# Side-chain choices in a minibinder against SoxY

A phenylalanine on a β-strand marked the middle of this site on an Ig-like SoxY domain-containing protein from Pseudomonadota. Other aromatic residues lay on the strands around it, with serines and arginines toward the edges.

Target sequence: MREGRRVLLQRAVTLFAVPAAMLMGPKAALATPQGAADHLRKLEAGDAVPGRISIDMADIAENGNAVPITIRVDSPMTEADHVQAIHVVAEGNPSPGVASFLFNPSSGRAEVKFRVRLAQSQRIVAVARMNDGSLRSAAREVKVALGGCGG

Starting minibinder, 75 residues: MEERKYSVVRVKLEQEDDPYAPLFVDVFPILDGKEYTVEKELEPGEEVILVVYKDKENEEPKPGTDPKDYKLFEQ

Computed backbone of the complex, before any changes:
């Protein structure tokens, strides 16, 4: 029949990898690699509140070598209301810091697009510093089928 | 019609020799009420100041990294 000893060997591995860490609630300090969190704290960007910033990227990157990411901030980019900085980290890359983008009201749209190499499936975190000193965050999980160089 | 002739973004790469660092960025200046897409190659490890401007009203915007363009970012 189909349920020989072979079935026991093949089924045991699948259940271990996926559910535990991802099922934890979004509460603070869950599943955040220490290196990325430390990097954000050094940038004075460690205590951000979700909102006003979004990460646009695919849920699945078939090729991790040059993954497009668009970061948008909900701001009219006036003297009274503008983004000053966007900090981006990739939690699963060997170096978690990606880049910081500094803006002022003359920068135009509060948006930046870039391509990043992702070593593996991971979480991308972006933090916006607004001109009133507030920090806003967004995070996206991305699955990477083929990891980027050095993978 | 304030004729914003410049759009300025300063980019700092977080790791100077990281093979995973981005090599270019697209910015979206708004000049004379029109929105553009401008791409610029990034240099690792240092701040890059992207100044996007038009010399004349009817030409496409150009990116600049000339030090004299740097003053546009300070005020």
């Amino acid at each position: 029949m189909r349920e020989g000893r072979r079935v026991l060997l093949q089924r045991a591995v699948t259940l271990f990898a996926v559910p535990a860490a991802m099922l934890m609630g979004p509460k603070a300090a869950l599943a955040t690699p220490q290196g990325a969190a430390d990097h954000l704290r050094k940038l004075e960007a460690g205590d951000a509140v979700p909102g006003r910033i979004s990460i646009d990227m695919a849920d699945i990157a078939e090729n991790g070598n040059a993954v497009p990411i668009t970061i948008r901030v909900d701001s009219p980019m006036t003297e009274a209301d503008h983004v000053q900085a966007i900090h981006v980290v990739a939690e699963g890359n060997p170096s978690p810091g990606v880049a910081s983008f500094l803006f002022n009201p003359s920068s135009g749209r509060a948006e930046v697009k870039f391509r990043v190499r992702l070593a593996q499936s991971q979480r991308i975190v972006a933090v916006a510093r607004m001109n009133d000193g507030s920090l806003r965050s967004a995070a996206r999980e991305v699955k990477v089928a083929l990891g980027g160089c050095g993978g | 019609m304030e004729e914003r002739k410049y759009s300025v973004v300063r980019v700092k790469l977080e790791q100077e020799d990281d093979p995973y660092a981005p090599l270019f960025v697209d910015v979206f200046p708004i000049l004379d009420g029109k929105e553009y897409t401008v791409e610029k190659e990034l240099e690792p490890g240092e701040e890059v100041i992207l100044v996007v401007y038009k010399d004349k009203e009817n030409e496409e915007p150009k990116p600049g990294t000339d030090p004299k363009d740097y003053k546009l970012f300070e005020q």

All structures and binding outcomes here were computed, and none was measured.

That phenylalanine was target Phe101, touched at the start by Val11 on the binder's first strand and Val25 on its second. Both strands also made backbone hydrogen bonds to the target. Each variant was built on the running best and compared with it.

## 1. K12S and V25Q

Binder Lys12 paired its backbone with target Ser100, while Val25 rested on target Phe101. In silico, K12S with V25Q lowered affinity, so the start remained the running best. No reliable pose emerged. A polar amide beside an aromatic ring may have been costly, but neither mutation was tested alone.

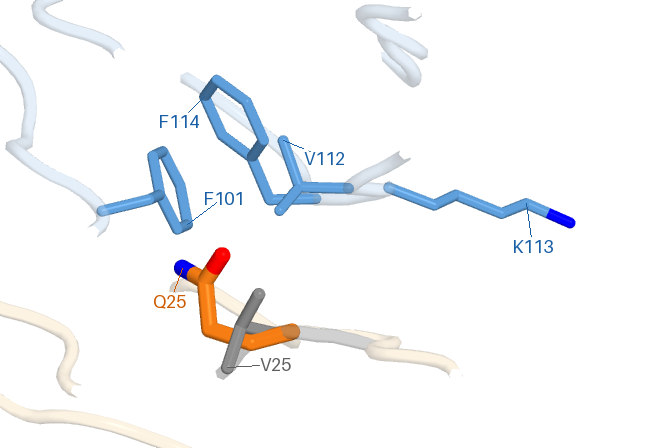
V25Q, with the old side chain in gray, the new one in orange, and target Phe101, Val112, Lys113 and Phe114 in blue. Each close-up shows one of several predicted models, with close polar atoms joined by dashes; some don't hold up in repeat predictions, and the text doesn't count them.

## 2. E14T

Glu14, in a binder loop, hydrogen-bonded to target His39 and Ser100 and lay against Gly97, Val98 and Ala99. With E14T, binding held steady, per the model, and the mutation was not kept. Threonine still touched target His39 and Gly97 and bonded to the backbone of Val98 and Ala99. Binder Glu39 also gained a salt bridge to target Arg115, so gains may have offset losses.

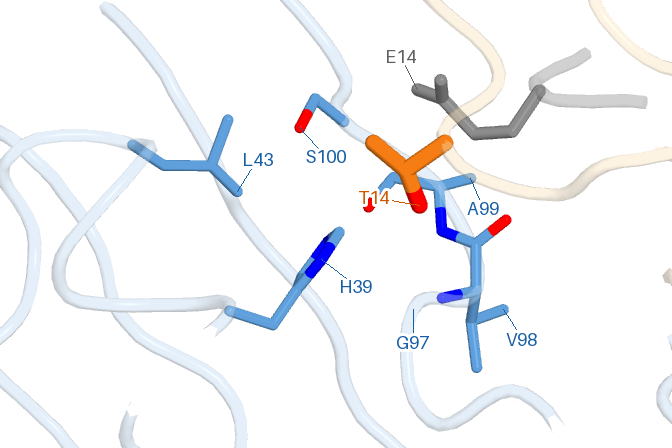
E14T beside target His39, Gly97, Val98, Ala99 and Ser100.

## 3. F28Y

Phe28, on the binder's second strand, lay across target Arg109, Glu111, Val112 and Lys113. The predicted change in binding for F28Y was essentially none, and phenylalanine stayed. Tyrosine retained a backbone bond to target Arg109 and contact with Arg109 and Glu111, suggesting that either ring could cover the aliphatic stems of those side chains.

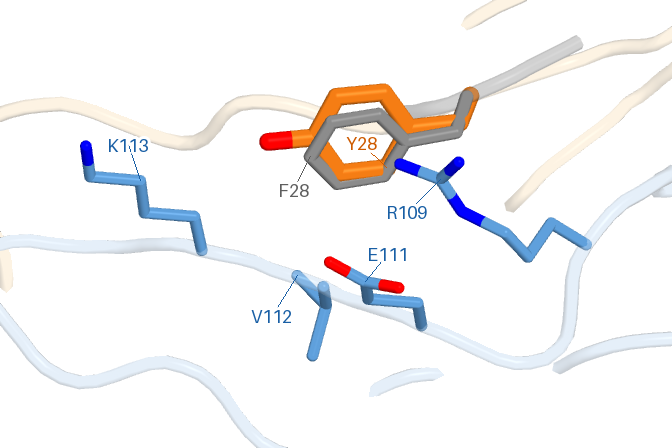
F28Y with target Arg109, Glu111, Val112 and Lys113.

## 4. V8P and L72P

Val8, on the binder's first strand, made a backbone hydrogen bond to target Ser107, while Leu72, in a loop, had no consistent target partner. In silico, V8P with L72P raised affinity greatly, and this variant became the running best.

Pro8 kept the bond and added contact with target Ser106, whereas Pro72 only grazed target Asn104. Proline restricts the backbone and may have favored the bound shape, though the gain could not be assigned to either position.

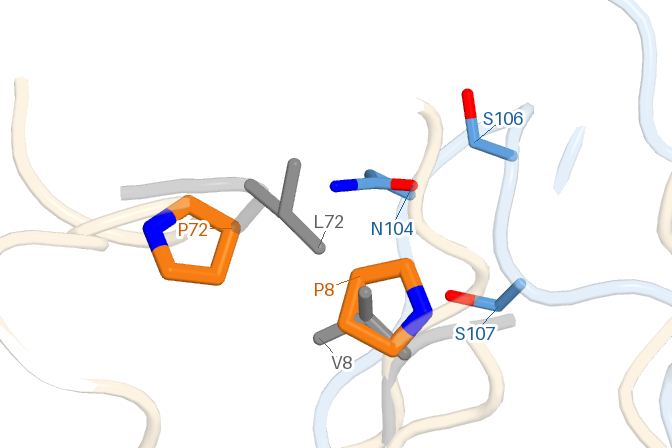
V8P and L72P near target Asn104, Ser106 and Ser107.

## 5. F24E and V25W

On the binder's second strand, Phe24 brushed target Lys113, Phe114 and Arg115, and Val25 now sat against Phe114. With F24E and V25W, modelled binding dropped sharply, and both were discarded. The binder could not be placed with confidence. Crowding by tryptophan was a plausible cause, although the glutamate could have contributed.

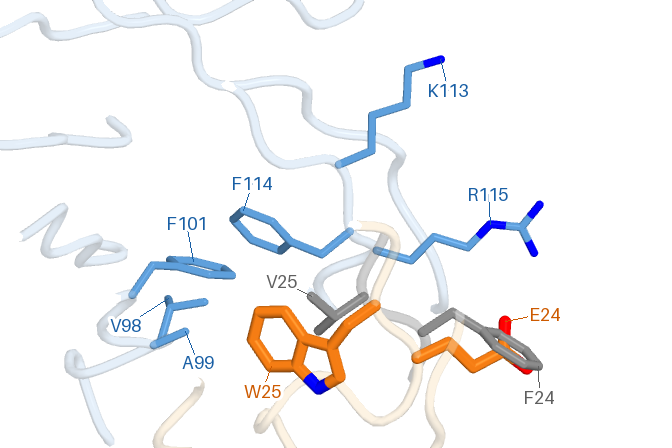
V25W and F24E with target residues including Phe101, Phe114 and Arg115.

## 6. P8S and F28V

Binder Pro8 touched target Ser106, and Phe28 covered target Arg109 and Glu111 through Lys113. The predicted change for P8S with F28V was a large decrease in binding, so neither was kept. Both positions held their backbone hydrogen bonds but lost their packing. Those losses probably outweighed a new contact between binder Ile30 and target Arg109.

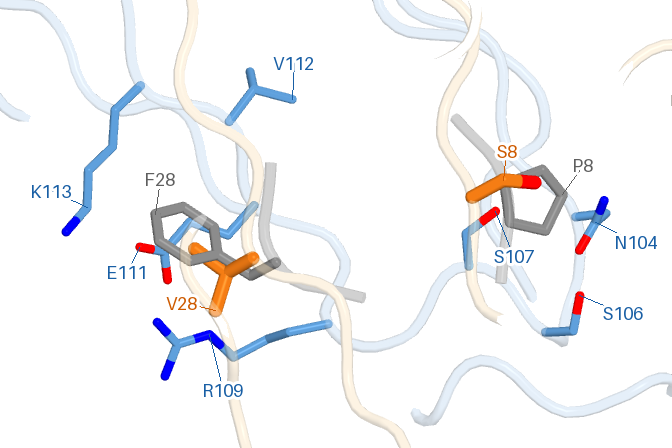
F28V and P8S with target Ser106, Ser107, Arg109 and Glu111 through Lys113.

## 7. V25L

Binder Val25 sat against target Phe114. In silico, V25L alone lowered affinity greatly, and valine stayed. Leucine touched target Phe101 and Val112 instead. Since both side chains are hydrophobic, shape was the likely issue: valine is compact, β-branched and well suited to a strand, while a longer residue may have disturbed the fit between the chains.

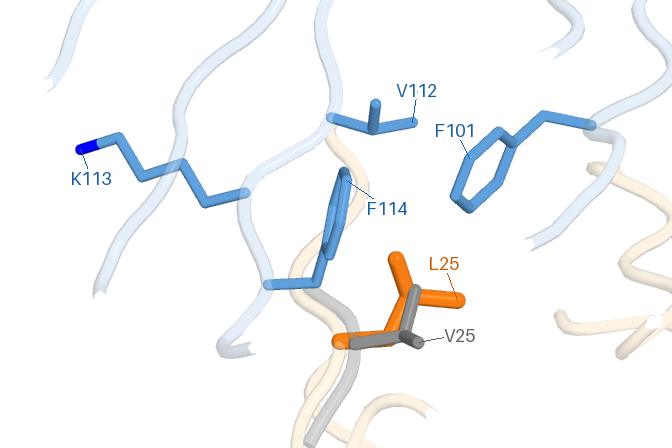
V25L among target Phe101, Val112, Lys113 and Phe114.

## 8. R10Q

Arg10, on the binder's first strand, paired its backbone with target Leu102 and also leaned on that residue. With R10Q, binding fell, per the model, so arginine was retained. Glutamine preserved both interactions, and binder Gln15 even gained a hydrogen bond to target Ser95. The contacts did not explain the decline.

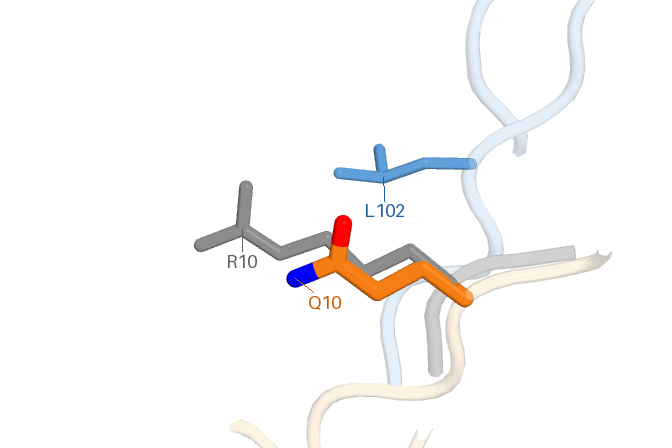
R10Q next to target Leu102.

## 9. Y20D, P22N and P29L

In a binder loop, Tyr20 grazed target Cys149 and Pro22 grazed target Arg115. Pro29, on the second strand, lightly touched target Ser107 and Gly108. The predicted change for Y20D, P22N and P29L together was an increase in binding, and all three entered the running best.

Asp20 formed a salt bridge and a backbone hydrogen bond with target Arg117, while Asn22 and Leu29 remained peripheral. Binder Leu23 gained contact with target Phe114, and binder Asp26 lost its packing against target Lys113. Charge pairing may have helped, but no mutation was isolated.

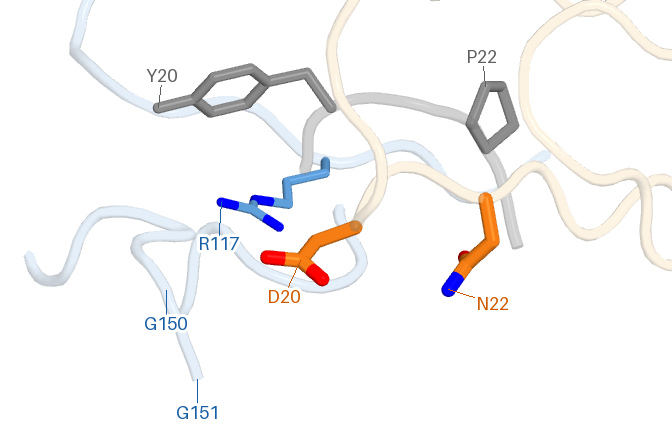
Y20D and P22N near target Arg117, Gly150 and Gly151, with the old binder laid onto the new pose.

## 10. L13N

Leu13, at the end of the binder's first strand, made only glancing contact with target Val98. In silico, L13N raised affinity, and it was carried forward. Asparagine made similarly little contact, but binder Glu14 now settled against target His39 and Ser100, and binder Val27 against target Phe101. The benefit was probably indirect, perhaps because asparagine suited the turn from strand into loop.

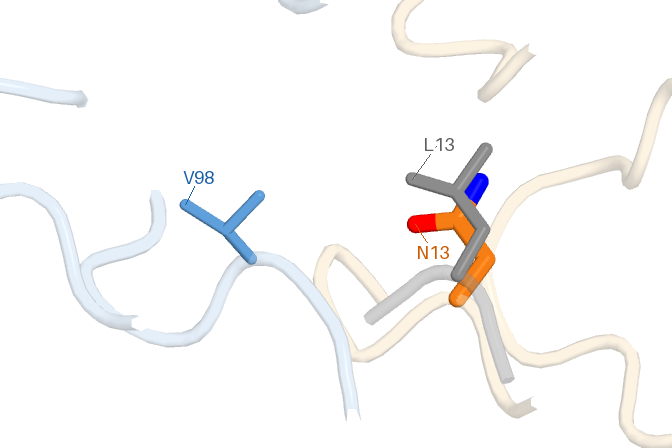
L13N beside target Val98.

## 11. D17L, L23M and F28A

Binder loop residue Asp17 skimmed target Ser95. On the second strand, Leu23 contacted target Ala99 and Phe114, and Phe28 covered target Arg109 and Glu111 through Lys113. With D17L, L23M and F28A, modelled binding dropped, and the set was discarded.

Leu17 stayed marginal and Met23 kept leucine's partners, but Ala28 scarcely reached the target. Binder Val25 and Val27 also lost target Phe101. Removal of the ring was a likely contributor, though unproven in a triple mutant.

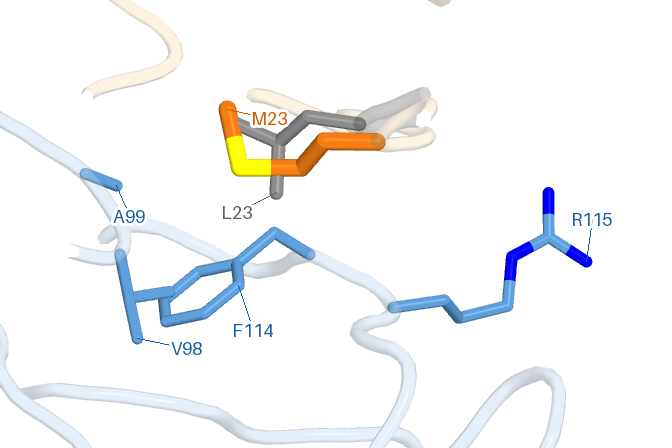
L23M with target Val98, Ala99, Phe114 and Arg115.

## 12. D18T and F24D

Binder loop residue Asp18 formed a salt bridge with target Arg117, while Phe24 lay against target Arg115 and paired with its backbone. For D18T with F24D, the prediction was no real change in binding, and neither was adopted. Thr18 lost its salt bridge, while Asp24 made one with target Arg115 and kept the backbone bond. One charge pair may have compensated for the other.

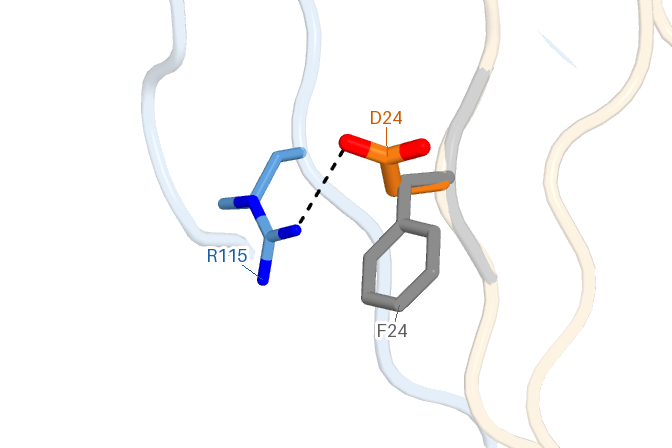
F24D alongside target Arg115.

## 13. V25Y

In the running best, binder Val25 touched both Phe101 and Phe114 of the target. In silico, V25Y cut affinity sharply and was rejected. Tyrosine touched the same two rings, while binder Phe73 lost contact with target Asn104. As with leucine, extra bulk may have strained the surrounding fit, even with hydrophobic partners still in reach.

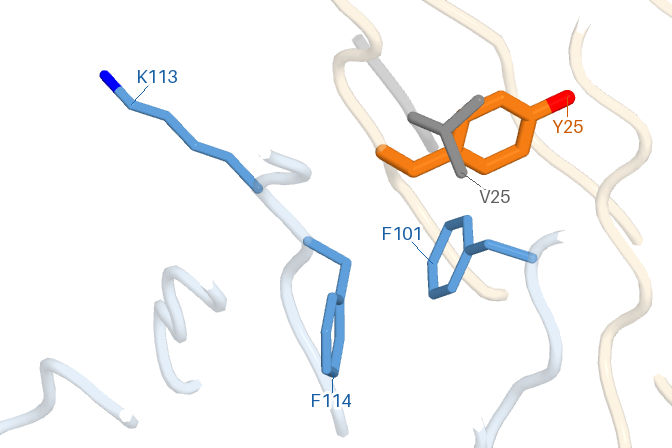
V25Y with target Phe101, Lys113 and Phe114.

## 14. F28Y

Binder Phe28 still spanned target Arg109 and Glu111 through Lys113. When F28Y was tried on this newer background, binding held steady, per the model, leaving the running best unchanged. Tyrosine contacted target Arg109, Glu111 and Val112 and made a backbone bond to Arg109. Similar results on two backgrounds suggested that the hydroxyl mattered little.

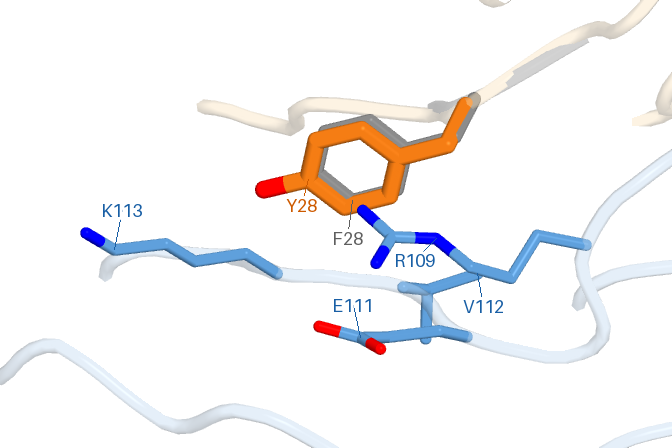
F28Y beside target Arg109, Glu111, Val112 and Lys113.

## 15. N22F and F28Y

Binder Asn22 only brushed target Arg115, and Phe28 occupied its patch around target Arg109 and Glu111. The computed effect of N22F with F28Y was a decrease in binding, so the pair was dropped.

Phe22 gained no substantial contact, and Tyr28 still lay on target Arg109 and Glu111. Because F28Y alone was neutral on this background, N22F was the likelier cause, perhaps by leaving a hydrophobic ring with little to cover it.

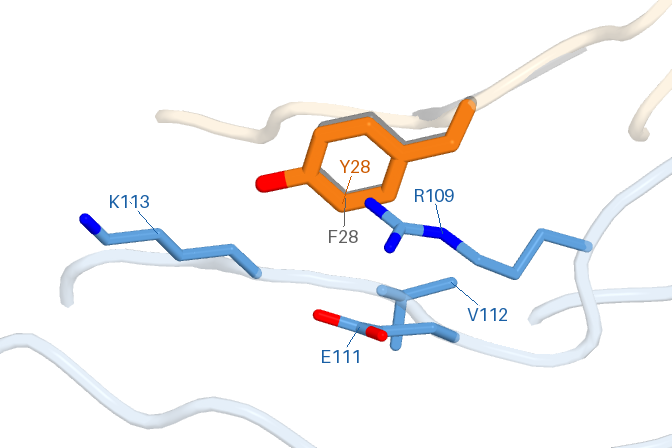
F28Y in the double mutant, with target Arg109, Glu111, Val112 and Lys113.

## 16. V51A

Val51, on the binder's fourth strand, had no lasting contact with the target. In silico, V51A lowered affinity and was not kept. Alanine had no such contact either, so the interface offered no explanation. The smaller side chain may have loosened the fold supporting the binding strands.

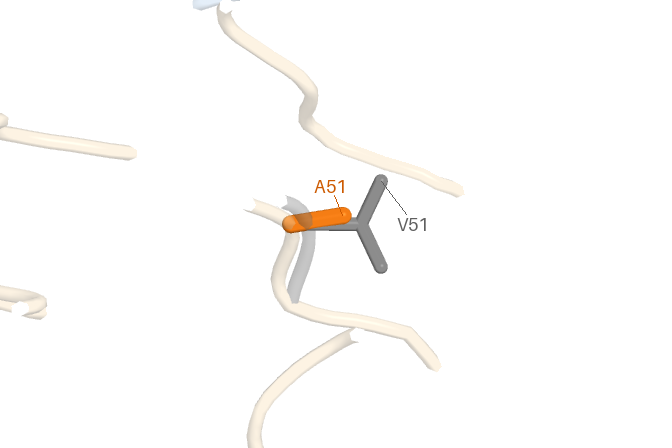
V51A, with no target residue close enough to be drawn.

## 17. R10Y, Q15Y and F28I

Binder Arg10 lay on target Leu102, loop residue Gln15 on target Val98, and Phe28 on target Arg109 and Glu111 through Lys113. With R10Y, Q15Y and F28I, modelled binding fell, and none was retained.

Tyr10 kept arginine's interactions. Tyr15 reached target Gly97, Val98 and Val116 and bonded to the backbone of Arg117. Ile28, however, touched only target Arg109, and binder Val27 lost target Phe101. Losses along the second strand may have outweighed gains in the loop.

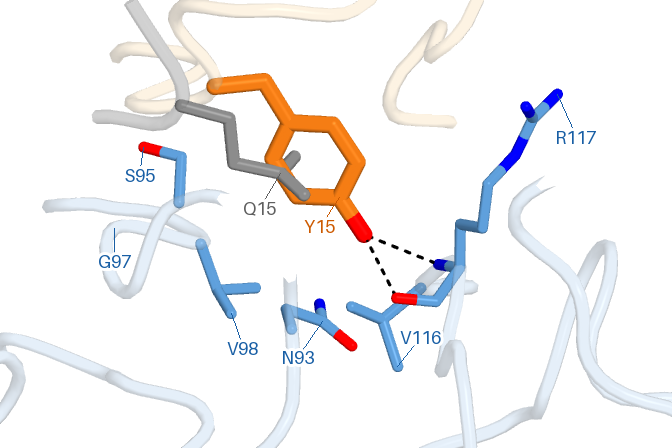
Q15Y among target residues including Gly97, Val98, Val116 and Arg117.

## 18. L23F and E35K

Binder Leu23 contacted target Ala99 and Phe114, while Glu35, on the third strand, formed a salt bridge with target Arg109. The predicted change in binding for L23F with E35K was negligible, and the running best stood.

Phe23 kept the same partners, and Lys35 put a positive charge near target Arg109. Binder Leu29 gained contact with target Ser107, while binder Val27 lost target Phe101. Either the salt bridge contributed little or other changes masked its loss.

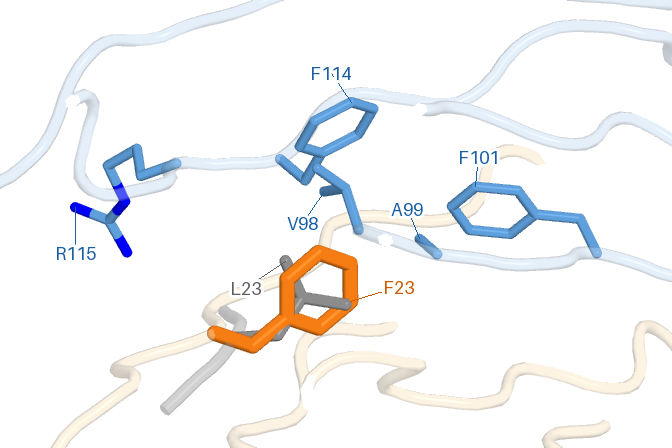
L23F with target Val98, Ala99, Phe101, Phe114 and Arg115.

## 19. V11N, N13W and N22Y

Binder Val11 rested on target Phe101, while Asn13 and Asn22 grazed target Val98 and Arg115, respectively. In silico, V11N, N13W and N22Y together lowered affinity greatly and were discarded. There was no dependable pose to inspect. A polar residue facing target Phe101, the two added aromatic rings, or both could have been responsible.

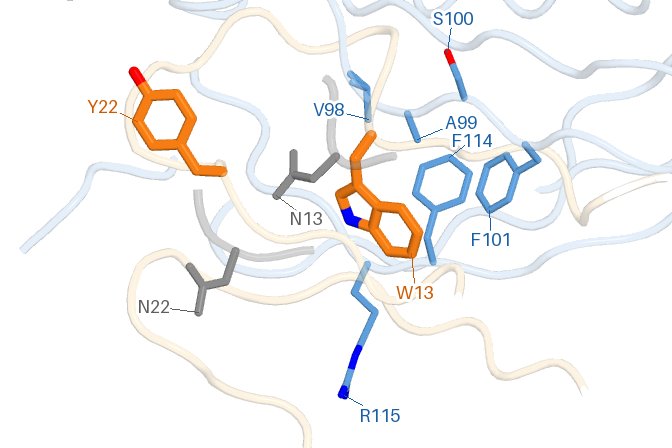
N22Y and N13W near target Val98, Phe101, Phe114 and Arg115, with the variant laid onto the earlier design's pose.

## The best design and what the predictions favor

The overall best was variant 10, carrying V8P, L13N, Y20D, P22N, P29L and L72P. It was predicted to bind far better than the start, with a confidently modelled interface.

Final sequence: MEERKYSPVRVKNEQEDDPDANLFVDVFLILDGKEYTVEKELEPGEEVILVVYKDKENEEPKPGTDPKDYKPFEQ

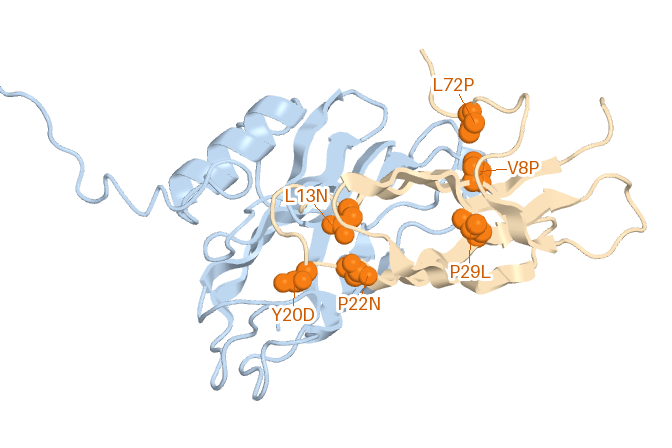
The final complex, with the target in pale blue, the binder in pale orange and side chains that differ from the start as orange spheres.

The predictions favored two binder strands paired with the target's backbone: binder Arg10 and Lys12 with target Leu102 and Ser100, and binder Phe24 and Asp26 with target Arg115 and Lys113. Hydrophobic binder residues Val9, Val11, Leu23, Val25 and Val27 covered target Phe101, Phe103 and Phe114. Position 25 showed the clearest preference, for compact valine. Position 28 accepted phenylalanine or tyrosine, whereas every variant with a nonaromatic residue there fared worse, always alongside other mutations.

Around that core, the predictions favored binder arginine over glutamine at 10, asparagine over leucine at 13, and prolines at 8 and 72 as a pair. Position 14 accepted glutamate or threonine. An acidic loop near target Arg117 looked suitable, although no single salt bridge was shown to be essential. The predictions argued against enlarging binder Val25 or shrinking Val51 and, less certainly, against aromatic residues at 22 or polar side chains facing target Phe101.